# Side-chain swaps in a minibinder against an outer membrane lipoprotein-sorting protein

Target sequence: MKKFIALLFAVTTVFSVAQGQTDPKAKAILAEVSKKYRSYNTIKADFSFGVENKQNNLKQTEKGTLYAKSNSKKYKVTMAERDLISDGKVQWTYLKNEEEVQVGNADNTEDALNPANVFTIFEKGFKYIYNGEKKVGSKVYQMIDLAPLDTKKAYFKIRLSVDKAAKQLASVMIFDKNSSIYTYTITAFTPNAKVPESTFTFNPKSHPGVEIVDLR

Starting binder, 71 residues: MIKELKEKVKELDGKLIKNIVMFLIYIIFILGDDDDGQEKLGEMMDKFIEYWKEYVELLKELRELKREEKQ

The target site consists mostly of β-strands, bordered by loops and helical segments, and mixes aromatic, aliphatic and charged residues. All structures and binding effects here are model predictions, and experiments might show something different.

The starting binder has no reliably modelled position on the target. Each variant is built on the current lead and compared with it. Swaps always refer to binder residues.

## 1. I17D/F23V/D46W

I17D and F23V in helix 1, with D46W in helix 2, are predicted to impair binding. The swaps replace a hydrophobe with an acid, shrink an aromatic side chain and turn an acid into a bulky ring. Neither design docks convincingly, so contacts cannot explain the decline. The starting design remains the current lead.

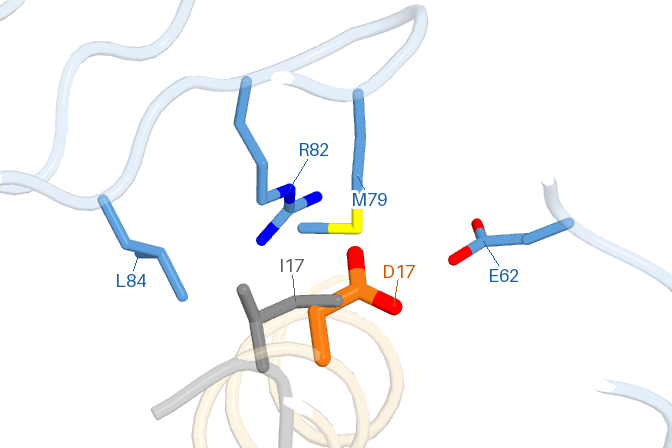
I17D near target E62, M79, R82 and L84, with the old side chain in gray, the new one in orange and target residues in blue. Each close-up shows one of several predicted models, with close polar atoms joined by dashes; the discussion ignores those that don't recur across predictions.

## 2. W52F

W52F, in helix 2, leaves predicted binding about the same. The smaller ring keeps the position aromatic, but with the binder still unplaced, this says little about what the target prefers here. The swap is not kept.

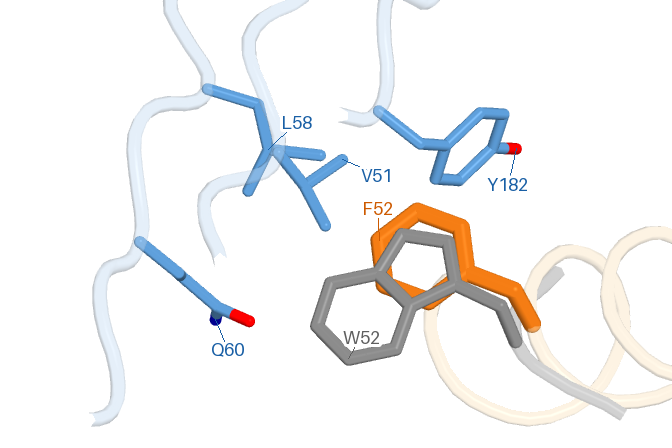
W52F with target V51, L58, Q60 and Y182.

## 3. D33E

With D33E, in the loop between the helices, predicted binding hardly changes. The acid gains one methylene and keeps its charge, and there is still no dependable binding mode. D33 stays.

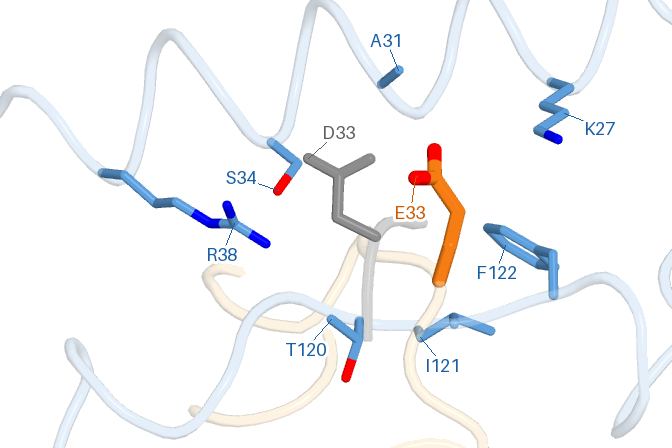
D33E among target residues including S34, R38 and T120.

## 4. M45V

M45V, in helix 2, is predicted to improve binding. The binder now takes a defined position, with V45 against target Y155 and I174. A compact, branched hydrophobe may fit this patch more readily than long, flexible methionine. This variant becomes the current lead.

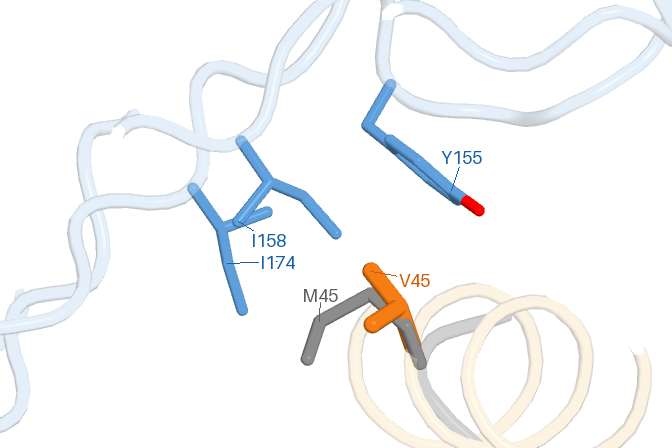
M45V beside target Y155, I158 and I174.

## 5. I28V/I30D/E39R/V45K

Combining I28V and I30D in helix 1 with E39R and V45K in helix 2 is predicted to impair binding severely. In the current lead, I28 rests on target Y37 and I43, while I30 grazes target S34 and E39 skims the target's T120–G125 stretch. The variant loses its defined placement.

Putting a charged lysine against target Y155 and I174 is a plausible cause, although the other swaps may contribute. None is kept.

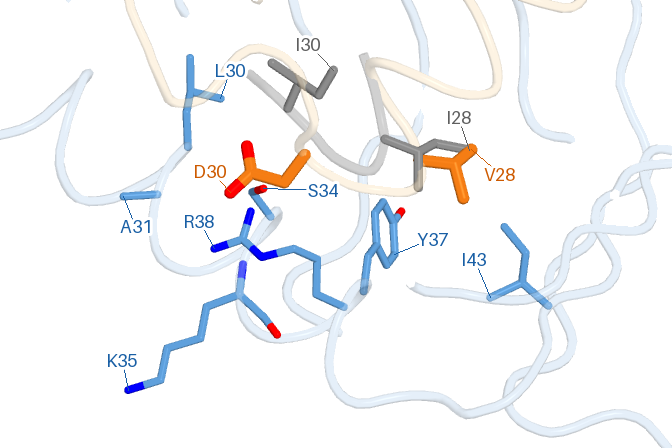
I28V and I30D near target S34, Y37 and I43, with the variant laid onto the earlier design's pose.

## 6. D46P

The D46P variant is predicted to bind more weakly. In helix 2, D46 lies against target K153 and hydrogen-bonds to the backbone of target A154. With proline, the docking becomes uncertain. Proline lacks the carboxylate and may also distort the helix next to V45. D46 stays.

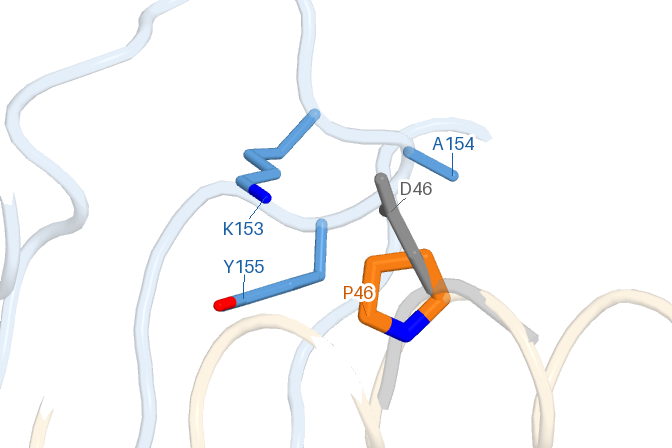
D46P at target K153, A154 and Y155.

## 7. I30V

I30V makes no appreciable difference to predicted binding. Isoleucine only brushes target S34, whereas valine packs against target V118. Elsewhere, binder I17 loses contact with target L84. These shifts may offset each other, or position 30 may simply contribute little. The current lead is unchanged.

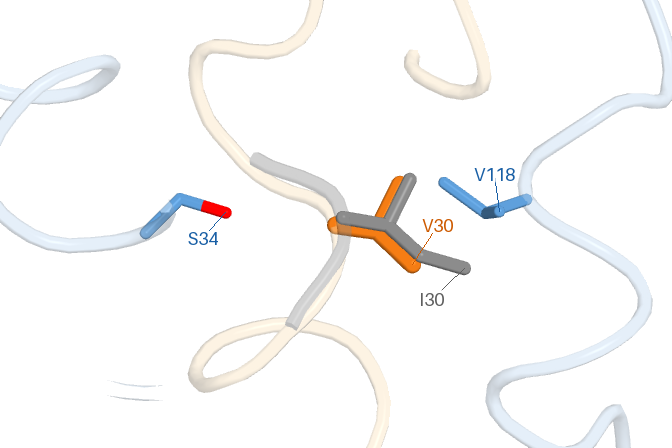
I30V with target S34 and V118.

## 8. I27L/D35E/Y51H/W52L

This variant, with I27L in helix 1 and D35E, Y51H and W52L in helix 2, underperforms in silico. In the current lead, I27 contacts target L169, D35 forms a salt bridge with target K124, and Y51 just reaches target A112. W52 lies across target V51, Q60 and Y182.

The variant has no settled binding mode. Leucine offers much less surface than tryptophan, which could matter, but the effects cannot be separated. All four swaps are dropped.

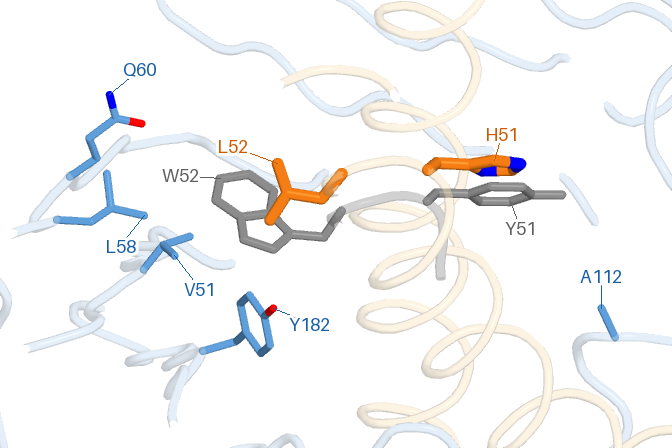
W52L and Y51H near target V51, Q60, A112 and Y182.

## 9. I20P

Weaker binding is predicted for I20P. I20 sits within helix 1 and packs against the rings of target F49 and Y184. With proline, the binder can no longer be placed reliably. The swap probably both reduces this hydrophobic packing and disturbs the helix, since proline has no backbone NH to donate. I20 stays.

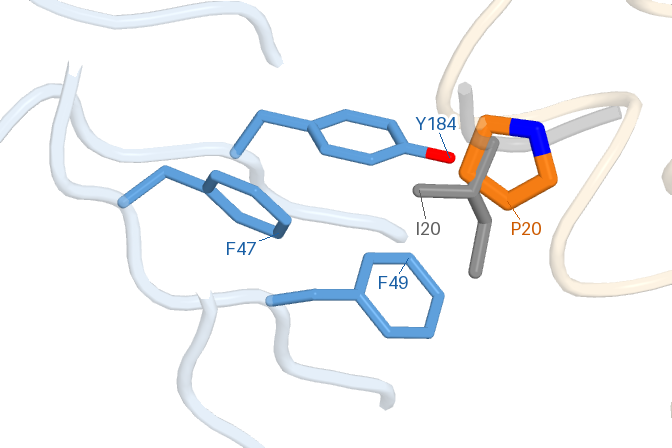
I20P beside target F47, F49 and Y184.

## 10. D46V

D46V is predicted to impair binding. As with proline, the defined docking disappears, and with it the contacts to target K153 and A154. Valine is less disruptive to a helix, so the shared result suggests that the carboxylate itself matters, as a hydrogen-bond acceptor close to a lysine. The swap is discarded.

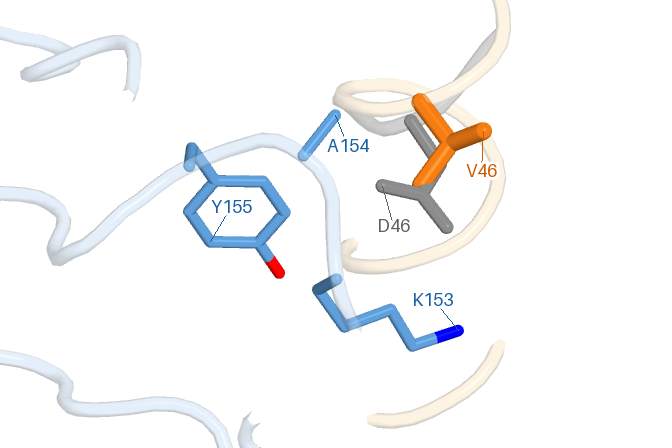
D46V at target K153, A154 and Y155.

## 11. F23M

F23M outperforms the current lead in silico. In helix 1, phenylalanine touches target V172 and Y184, while methionine keeps only Y184. Backbone hydrogen bonds appear from binder I20 to target Y184 and from binder L31 to target Y128. Meanwhile, binder K18 leaves target T109 and binder I27 leaves target L169.

The gain may come from a slimmer, flexible side chain letting the helix settle differently. M23 is carried forward.

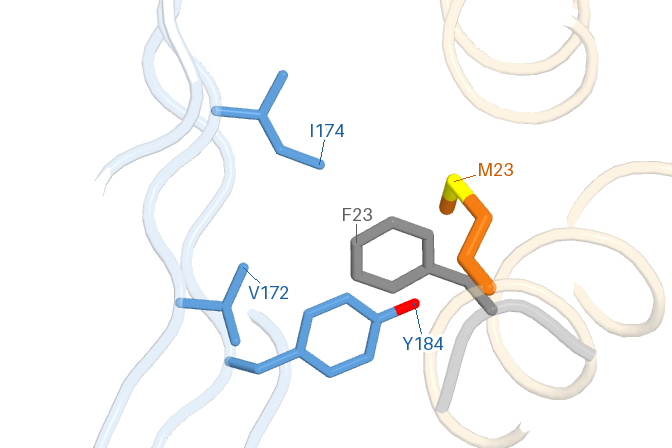
F23M with target V172, I174 and Y184.

## 12. K10I/E43D/I49A

K10I in helix 1, with E43D and I49A in helix 2, is predicted to bind far more weakly. Position 10 trades a salt bridge with target E100 for a glancing contact with target L95. Position 43 goes from brushing target K153 to forming a salt bridge with it. I49 packs against target A154, Y155, D176 and Y182, but alanine loses Y155 and scarcely reaches the rest.

Binder L31 and G42 also lose backbone hydrogen bonds, and W52 leaves target Y182, though K18 gains contact with target Q91 and I27 with target Y184. A gap at position 49 may loosen helix 2, but that swap is not tested alone. The variant is set aside.

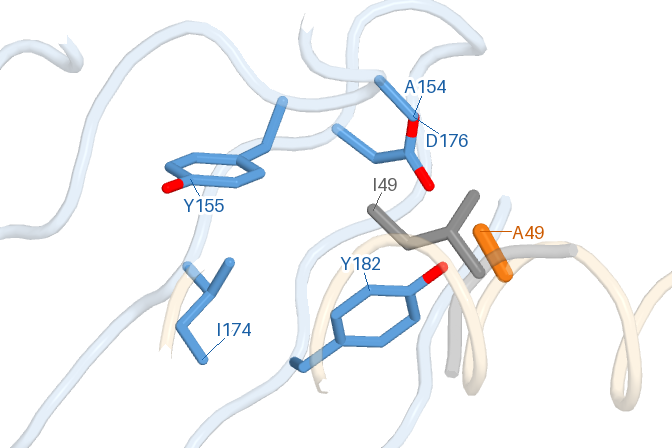
I49A facing target A154, Y155, I174, D176 and Y182.

## 13. I17F/K18R/G42S

Tighter binding is predicted for I17F and K18R in helix 1 together with G42S in helix 2. F17 keeps isoleucine's contacts with target M79 and R82 and extends to D83, L84 and T93. Where K18 packs against target L84, R18 only lightly touches L84 and Q91. S42, like the glycine, hydrogen-bonds to target Y155, and it adds packing against target F126. Binder V21 loses target Y75.

The broader ring and the serine side chain are both plausible contributors. All three swaps enter the current lead.

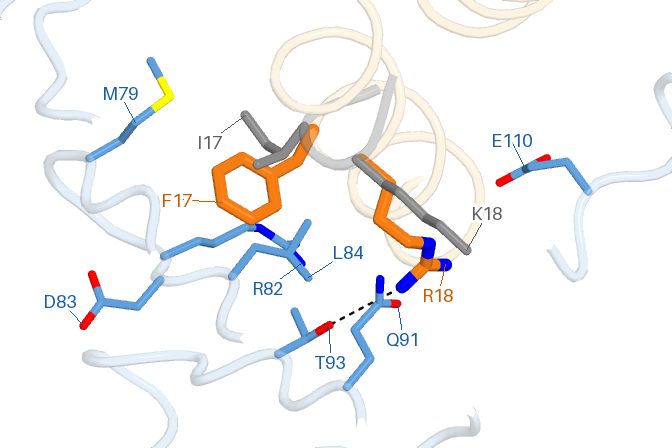
I17F and K18R among target residues including M79, R82, L84, Q91 and T93.

## 14. I49T

Predicted binding is essentially unchanged by I49T. Threonine keeps target D176 and Y182 but gives up A154 and Y155, and binder K10 loses its salt bridge with target E100. A β-branched side chain that reaches D176 and Y182 may be enough here, even a partly polar one. I49 is retained.

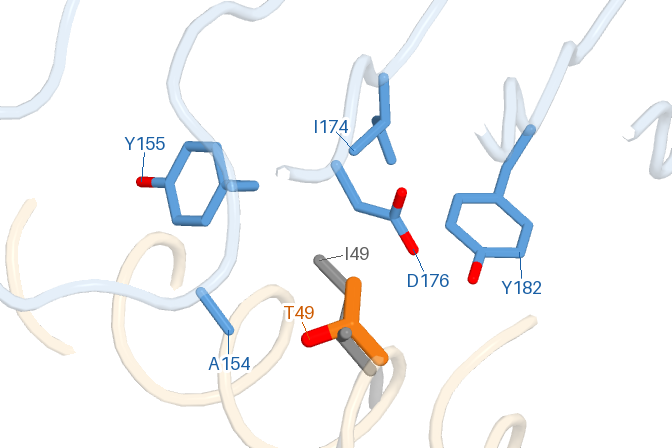
I49T facing target A154, Y155, I174, D176 and Y182.

## 15. I30E/G32W/K47S/E50F

I30E in helix 1, G32W in the loop, and K47S and E50F in helix 2 are together predicted to improve binding. G32 only skims target K27, L30, A31 and Y128, whereas W32 packs against target L30, V33 and S34. E30 loses isoleucine's light touch on target S34, and positions 47 and 50 make no persistent target contact before or after.

Binder F29 and L31 lose target Y37 and L30, respectively, and the K10 salt bridge goes. Tryptophan covering the target helix is the likeliest source of the gain, though it is not isolated. All four swaps are kept.

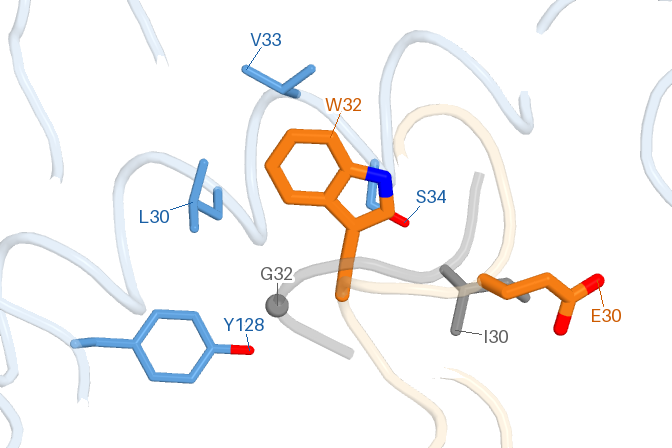
G32W and I30E near target L30, V33, S34 and Y128.

## The resulting design

The best design carries I17F/K18R/F23M/I30E/G32W/G42S/M45V/K47S/E50F. It has a confidently modelled interface and is predicted to bind far more tightly than the start.

Final sequence: MIKELKEKVKELDGKLFRNIVMMLIYIIFELWDDDDGQEKLSEMVDSFIFYWKEYVELLKELRELKREEKQ

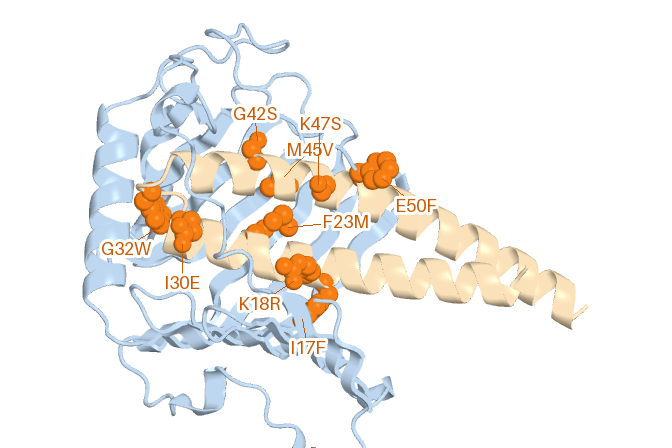
The whole final complex, with the target in pale blue, the binder in pale orange and side chains that differ from the start as orange spheres.

## What this target wants from a binder

The predictions favor a broad hydrophobic face on binder helix 1. I20, M23 and L24 gather around target Y184, while V21, M22, I25, I28 and F29 extend the packing across the strands and onto target Y37. Methionine is preferred to phenylalanine at 23. Large aromatics at 17 and 32 appear useful, although each arrives with other swaps.

On helix 2, the models favor compact valine at 45 against target Y155 and I174, and aspartate at 46 beside target K153 and A154. Isoleucine or threonine serves at 49, which joins F48 and W52 around target Y182. Further polar contacts in the final model link binder D13 to target R82, R18 to Q91, D33 to R38, Q38 to Y128 and S42 to Y155.

The predictions argue against proline at 20 or 46, against losing the acid at 46 and, less directly, against lysine at 45 or alanine at 49. Position 30 and the K10 salt bridge appear to matter little.